# Reading a minibinder's interface, mutation by mutation

The starting design is a helical minibinder of 93 residues that lays its second and third helices against a metal-sensing transcriptional repressor from Candidatus Moranbacteria.

The target sequence, possibly one domain of the protein: MYKEPFKKKYMNEDKQKIIIALRKAKTSIEKIISRIDNEESECFPALQQTLSAIGLLRSVNILMLESHMKREMGKYKGASTKQMQTLQEEILKIVKTSQNK

The starting binder: SPYQKFLEAFLEVVKGEKDDPDVKKLIKHAEKTVKEGEKEAKEGKVSPKVIAGLALLFFFLQQFLKQMPNPSKEQKKALDKLKERLKEIEKAQ

The two are predicted to dock like this:
Amino acid sequence: MYKEPFKKKYMNEDKQKIIIALRKAKTSIEKIISRIDNEESECFPALQQTLSAIGLLRSVNILMLESHMKREMGKYKGASTKQMQTLQEEILKIVKTSQNK
Amino acid sequence: SPYQKFLEAFLEVVKGEKDDPDVKKLIKHAEKTVKEGEKEAKEGKVSPKVIAGLALLFFFLQQFLKQMPNPSKEQKKALDKLKERLKEIEKAQ
Repeated sequence: MYKEPFKKKYMNEDKQKIIIALRKAKTSIEKIISRIDNEESECFPALQQTLSAIGLLRSVNILMLESHMKREMGKYKGASTKQMQTLQEEILKIVKTSQNK
Repeated sequence: SPYQKFLEAFLEVVKGEKDDPDVKKLIKHAEKTVKEGEKEAKEGKVSPKVIAGLALLFFFLQQFLKQMPNPSKEQKKALDKLKERLKEIEKAQ
């Protein structure tokens, strides 16, 4: 059995960010359920909170893509150049825009 | 050249989105990177930034197609060609 405790301590910081964002989305959804259960919600506040939860999940998808690209590009020597940073920014913008359609 | 073939495969994958302004910018990046790679290959050594740029374009399109509900057969084949062209370019280094 193998174990690498320092690599687990080096836990992928991106993984922690993703999990935290997912937990925020879960909490937001639970609040929406509670609003509906309690008859406190008029339609518009529940709809607004639902749109907010969708936004949180879209942010999670962006974080996961960014984490994936960072990990794969770490194998390449030219990945830290300004040209590469610009290209990564354009790619993330395309994904973010496509999620809002 | 494998660089031009890479560009052709890239354009096949994004064909349905070619009129999107953000995709147009990405196409311009791909054209510039391929042109730079062809020039450097003729000079005998391709810079790491060119290789990284081509790889990033491939990884993006791979993820893009995985997220599509119904990617076409043509897009899937073009992505496979893109991967093979990237491998050829990397082996030449």

Every structure and effect here is computed, with each verdict coming from a model's assessment of the predicted interface and none from an experiment.

Binder helix 3 supplies the hydrophobic center: L56 sits among target M69, M73 and L87, F59 lies against target E72, M73 and Y76, and F60 meets target I91, I94 and V95. Helix 2 runs alongside, its D22 forming a salt bridge with target K93. From helix 4, binder E90 hydrogen-bonds to target Y76. Each trial mutates the best design so far, called the parent.

## 1. K49S and L86F

What do K49S in helix 3 and L86F in helix 4 do together? The predicted effect is positive, and this becomes the parent. Serine, like the lysine before it, only grazes the target near M84, while F86 brushes target Y76, which leucine did not steadily reach. Binder F59 also gains packing against target L65, H68 and M69. Either mutation could be responsible.

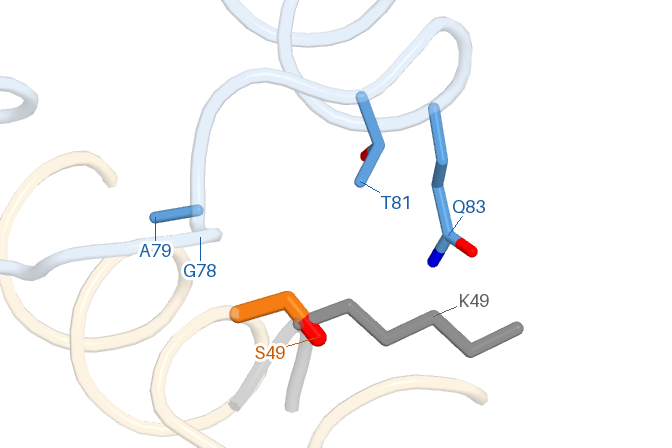
K49S near target G78, A79 and Q83, with the old side chain gray, the new one orange and target residues blue. Dashes in these pictures mark polar contacts in a single prediction; the description keeps to bonds found in a majority of the models.

## 2. E90L

How does the binder respond to E90L in helix 4? The predicted effect is strongly negative, so the parent stays. Glutamate accepts a hydrogen bond from target Y76, which a leucine side chain cannot do. The variant has no reliable placement on the target, suggesting that this bond helps position the binder.

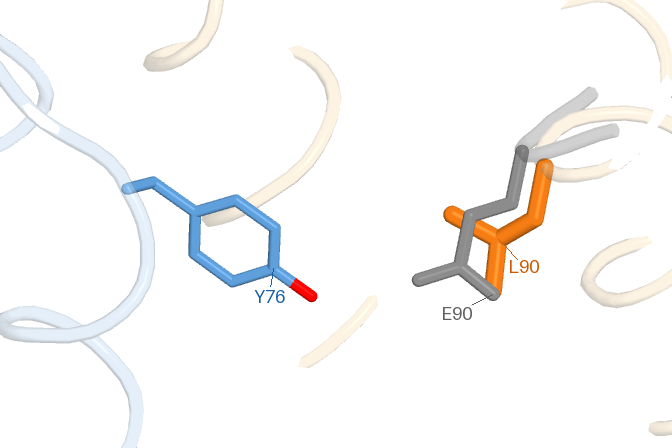
Binder E90L beside target Y76.

## 3. V46P and S49K

What follows from V46P in a binder loop, with S49K restoring the lysine? The pair has a negative predicted effect and is dropped. Lysine replaces serine's faint contacts with a hydrogen bond to target Q83 and packing against target M84, while position 46 stays out of the interface. These contacts do not explain the decline.

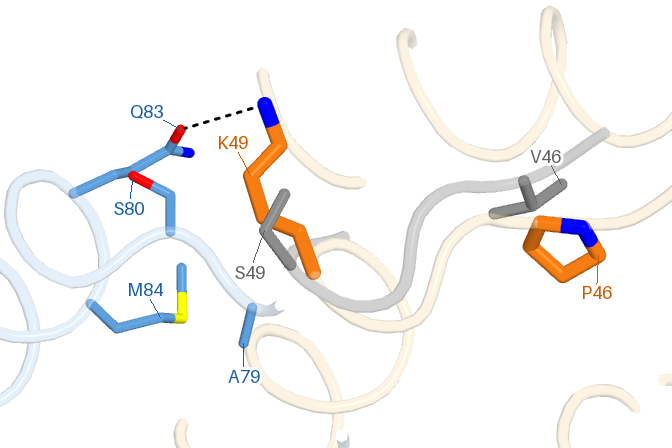
S49K and V46P, with target A79, Q83 and M84.

## 4. L56M

Does L56M, a conservative swap in helix 3, matter? It does: the predicted effect is negative, and leucine stays. Methionine touches the same target residues, M69, M73 and L87, but binder Q63 loses contact with target L65. Perhaps branched leucine fills this site better than a more flexible chain.

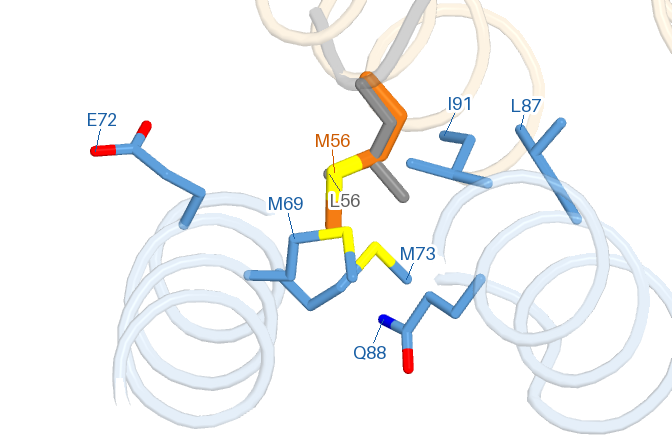
L56M among target M69, M73 and L87.

## 5. Q67N

What happens when Q67N shortens an amide side chain in helix 3? The prediction is essentially unchanged, and the parent is kept. Glutamine hydrogen-bonds to target S98, whereas asparagine finds no lasting partner, so that bond appears to contribute little.

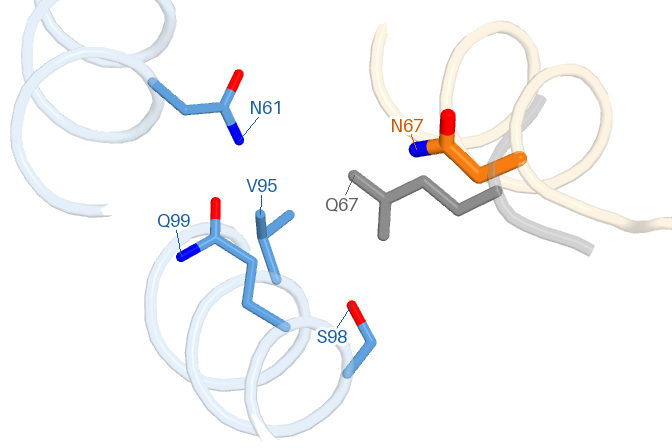
Q67N near target V95, S98 and Q99.

## 6. D22P, K32T and F60Y

How do D22P and K32T in helix 2 fare alongside F60Y in helix 3? Their predicted effect is negative, and none is kept. Proline still touches target I94 but gives up the salt bridge to target K93, and threonine loses a glancing contact with target Q83. Tyrosine preserves the packing against target I91 and I94 while bringing a hydroxyl to a nonpolar patch. Binder H29 also loses its hydrogen bond to target E90, so several causes are plausible.

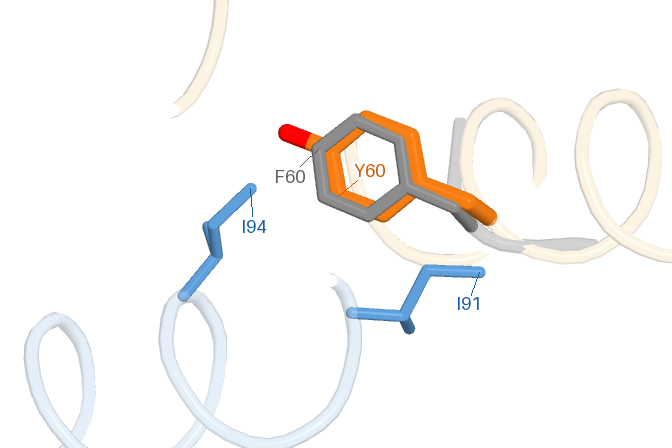
F60Y against target I91 and I94.

## 7. G53N, Q67H and E90M

What about G53N and Q67H in helix 3, plus E90M in helix 4? The predicted effect is sharply negative, leaving the parent in place. No dependable bound arrangement emerges. Asparagine may crowd target M84 and L87, which glycine only skims, and histidine replaces the partner of target S98. Methionine, like leucine in trial 2, cannot reproduce glutamate's bond to target Y76, which might alone be enough.

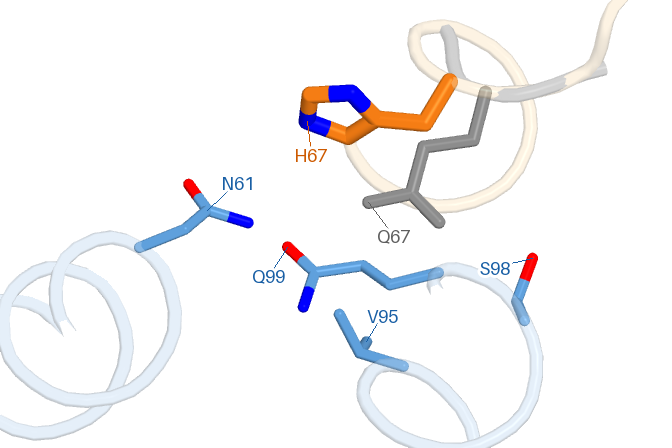
Q67H, overlaid on the parent's pose, near target S98 and Q99.

## 8. L57A, F60W and Q63E

Where do L57A, F60W and Q63E, all in helix 3, take the design? They have a large negative predicted effect and are discarded. In the parent, L57 grazes target L87, F60 rests on target I91 and I94, and Q63 meets target L65. The variant's placement is uncertain, so a cavity, an oversized ring and a charge beside nonpolar residues are only candidate explanations.

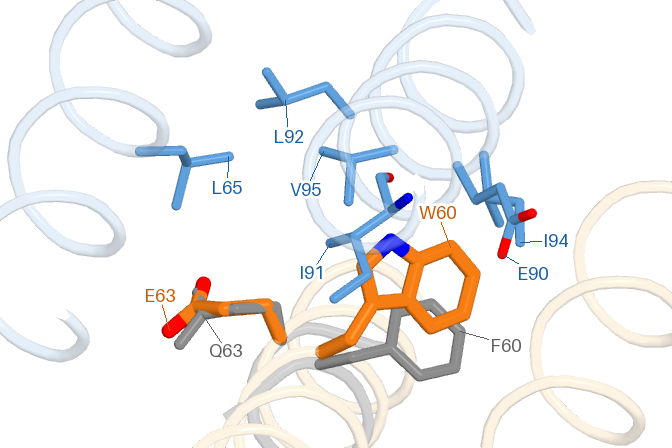
F60W and Q63E, overlaid on the parent's pose, with target L65, I91 and I94.

## 9. F59L

What does F59L, which removes an aromatic ring from helix 3, do? The predicted effect is strongly positive, making this the new parent. Leucine keeps target H68 and M69 as neighbors and trades target L65 for E72. Elsewhere, binder V23 reaches target I94, and binder F60 and Q63 reach target V95, though some other packing is lost. An unfavorable approach of binder K25 to target K93 also disappears. The smaller side chain may let the helices settle together more comfortably.

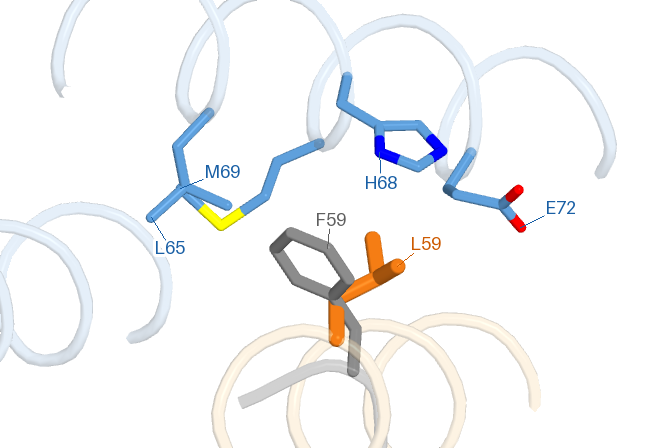
F59L beside target L65, H68, M69 and E72.

## 10. V23W, L26N and A52I

How does this parent take V23W and L26N in helix 2, with A52I in helix 3? The predicted effect is heavily negative, and the parent stands. Binder V23 and L26 cover target I94, and A52 lies against target Y76. The variant cannot be placed with confidence, but added bulk at 23 or 52, or a polar amide at 26, could spoil that packing.

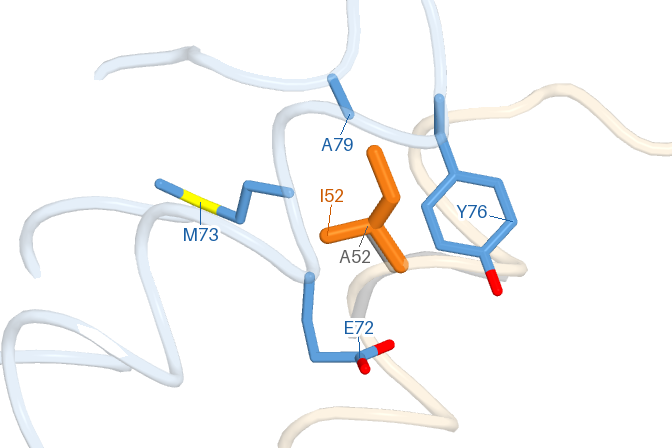
A52I, overlaid on the parent's pose, near target M73 and Y76.

## 11. Q4R

Does adding a charge to helix 1 through Q4R change anything? The predicted effect is neutral, and the mutation is not kept. Binder Q63 regains contact with target L65, but neither side chain at position 4 engages the target.

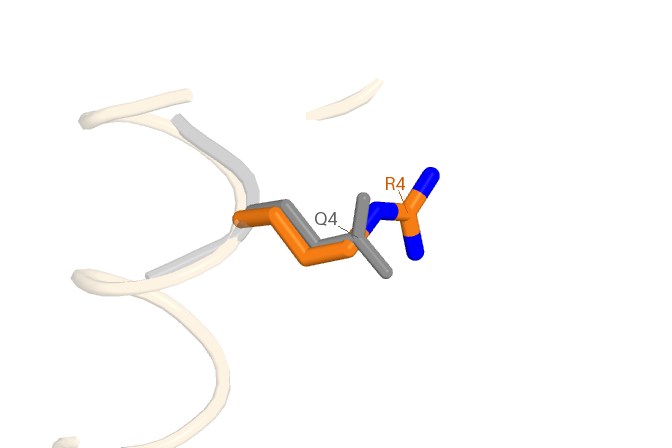
Q4R, with no target residue close enough to draw.

## 12. S49Q

What comes of lengthening a polar side chain in helix 3 with S49Q? The prediction hardly moves, so the parent is unchanged. Where serine makes only light contact, glutamine hydrogen-bonds to the backbone of target G78 and leans on target A79. Some packing is gained elsewhere, while binder Q67 loses its bond to target S98. New contacts need not add up to a better interface.

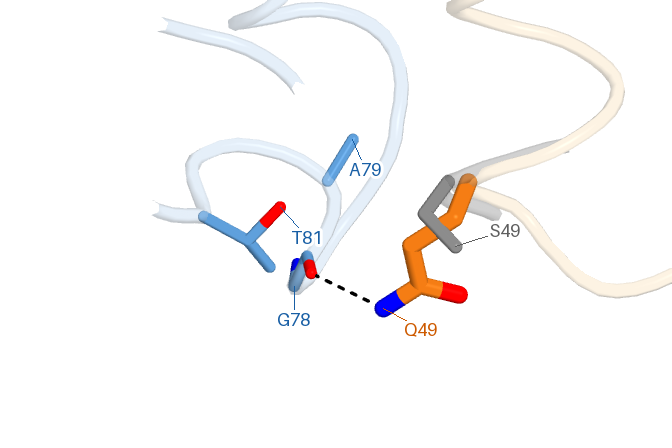
S49Q beside target G78, A79 and T81.

## 13. L26F, S49L and A52Y

What if L26F, S49L and A52Y enlarge side chains on helices 2 and 3? A strongly negative predicted effect rules the set out. The model finds no convincing way to seat the variant. As in trial 10, the binder's partners for target I94 and Y76, positions 26 and 52, change together. Rings may not fit there, although no mutation is tested alone.

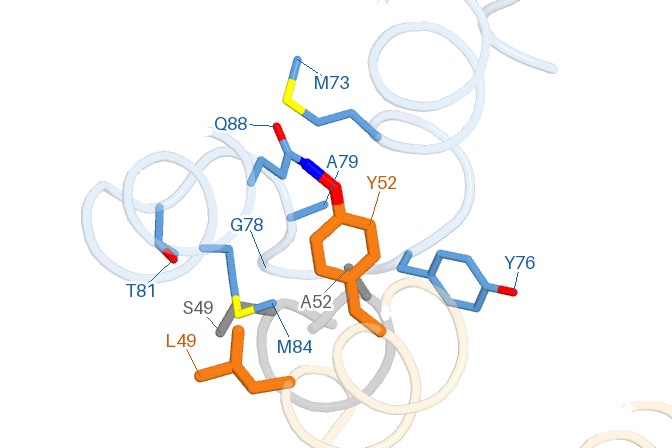
A52Y and S49L, overlaid on the parent's pose, with target Y76, A79 and M84.

## 14. F58Y

And F58Y, which adds a hydroxyl in helix 3? The predicted effect is negligible, and phenylalanine stays. Neither ring makes sustained contact with the target, even though the position belongs to the main interface helix.

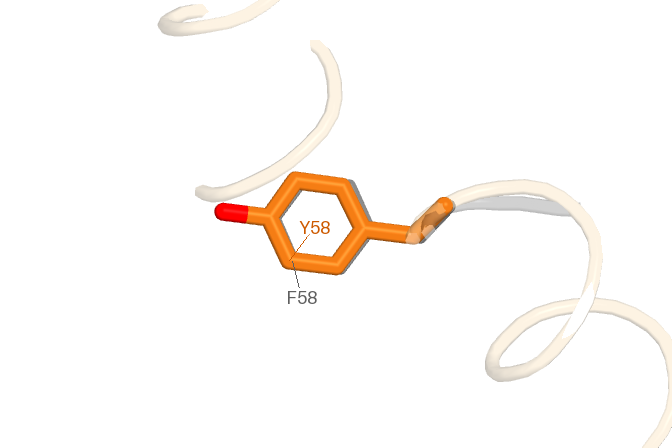
F58Y, with no target residue near enough to show.

## 15. S49Q, A55L and K66A

What happens when S49Q joins A55L and K66A in helix 3? The predicted effect is positive, and all three carry forward. Glutamine again bonds to the backbone of target G78, and position 66 stays clear of the target. Leucine packs against target E72 and Y76, which alanine scarcely reached, and binder Q63 gains a hydrogen bond to target N61. Since S49Q alone is neutral, fuller packing at 55 is a reasonable explanation, though K66A or the combination may contribute.

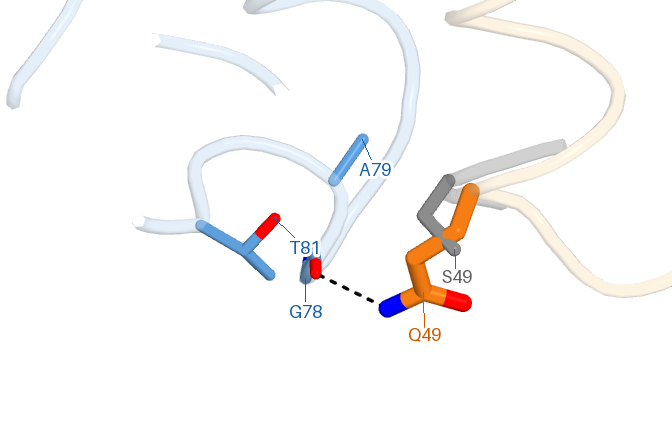
S49Q with target G78, A79 and T81.

## 16. L56R, L57E and F86Y

How do L56R and L57E in helix 3 perform with F86Y in helix 4? Their predicted effect is severely negative, and all are dropped. The parent's L56 nestles among target M69, M73, L87 and Q88, while L57 skims target L87 and I91, and F86 brushes target Y76. The variant has no trustworthy pose, but burying charges in this largely nonpolar patch is probably costly.

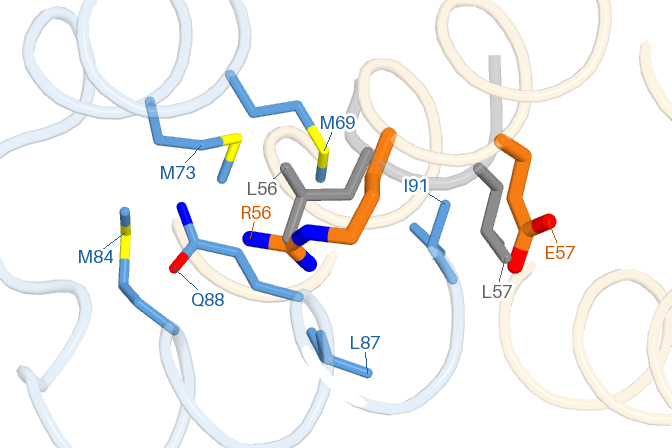
L56R and L57E among target M69, M73, L87 and I91.

## 17. E17H, D22V and L56F

What results from E17H in a loop, D22V in helix 2 and L56F in helix 3? The predicted effect is negative by a wide margin, so the parent remains. The mutations remove the acids that pair with target K101 and K93, and put a ring where leucine meets target M69 and M73. With the variant's position unresolved, lost attraction and crowding are both possible.

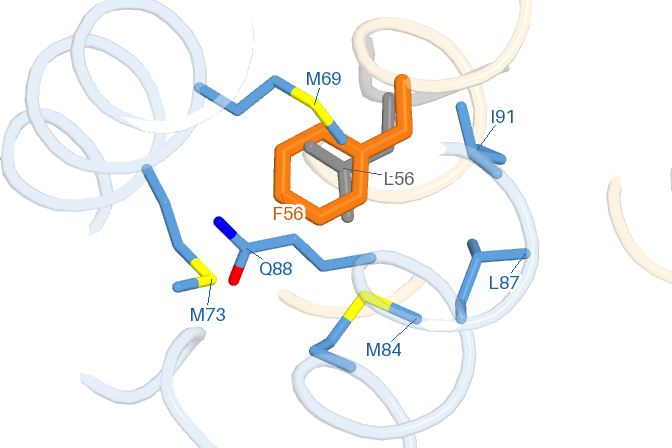
L56F amid target M69, M73 and L87.

## 18. Q49V

Does Q49V, a polar-to-nonpolar swap in helix 3, shift the result? The prediction stays about level, and glutamine is retained. Valine gives up the bond to target G78 and the contact with target A79, and rests against target M84 instead. Either arrangement seems to serve at this edge.

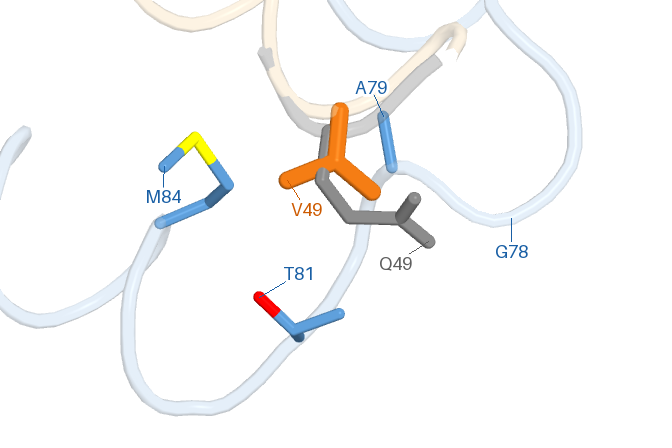
Q49V near target G78, A79 and M84.

## The best design and what the target favors

The best design comes from trial 15 and differs from the start by K49Q, A55L, F59L, K66A and L86F. The overall predicted effect is strongly positive, and the interface is modelled with confidence.

Its sequence: SPYQKFLEAFLEVVKGEKDDPDVKKLIKHAEKTVKEGEKEAKEGKVSPQVIAGLLLLFLFLQQFLAQMPNPSKEQKKALDKLKERFKEIEKAQ

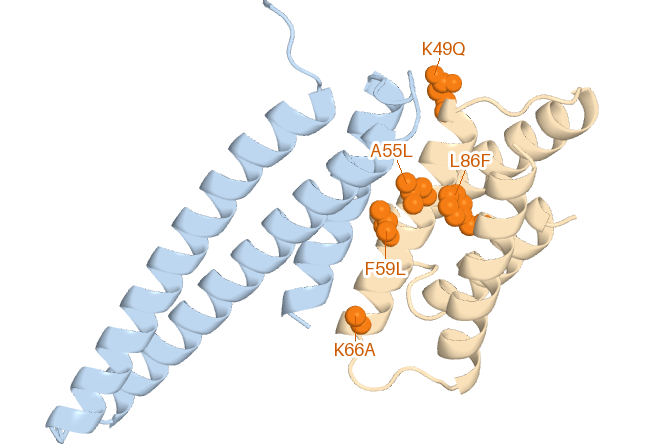
The final complex, with the target pale blue, the binder pale orange and side chains that differ from the start as orange spheres.

The predictions favor a hydrophobic face on binder helix 3 where fit counts for more than size. Leucine is preferred to methionine at 56, against target M69, M73 and L87, and to phenylalanine at 59, against target H68, M69 and E72. Leucine at 55 and phenylalanine at 60 complete the face, though their support comes only from combined mutations. The same caution applies to a small alanine at 52 and to aliphatic V23 and L26 over target I94.

Around that center, the predictions favor keeping binder E90 as the hydrogen-bond partner of target Y76 and, less certainly, acids at 17 and 22 opposite target K101 and K93. Binder position 49 accepts serine, glutamine or valine, and positions 4, 58 and 67 tolerate the single swaps tried. The changes to avoid, by these predictions, are a nonpolar replacement for binder E90 and combinations that bring charge or bulkier rings into the hydrophobic center.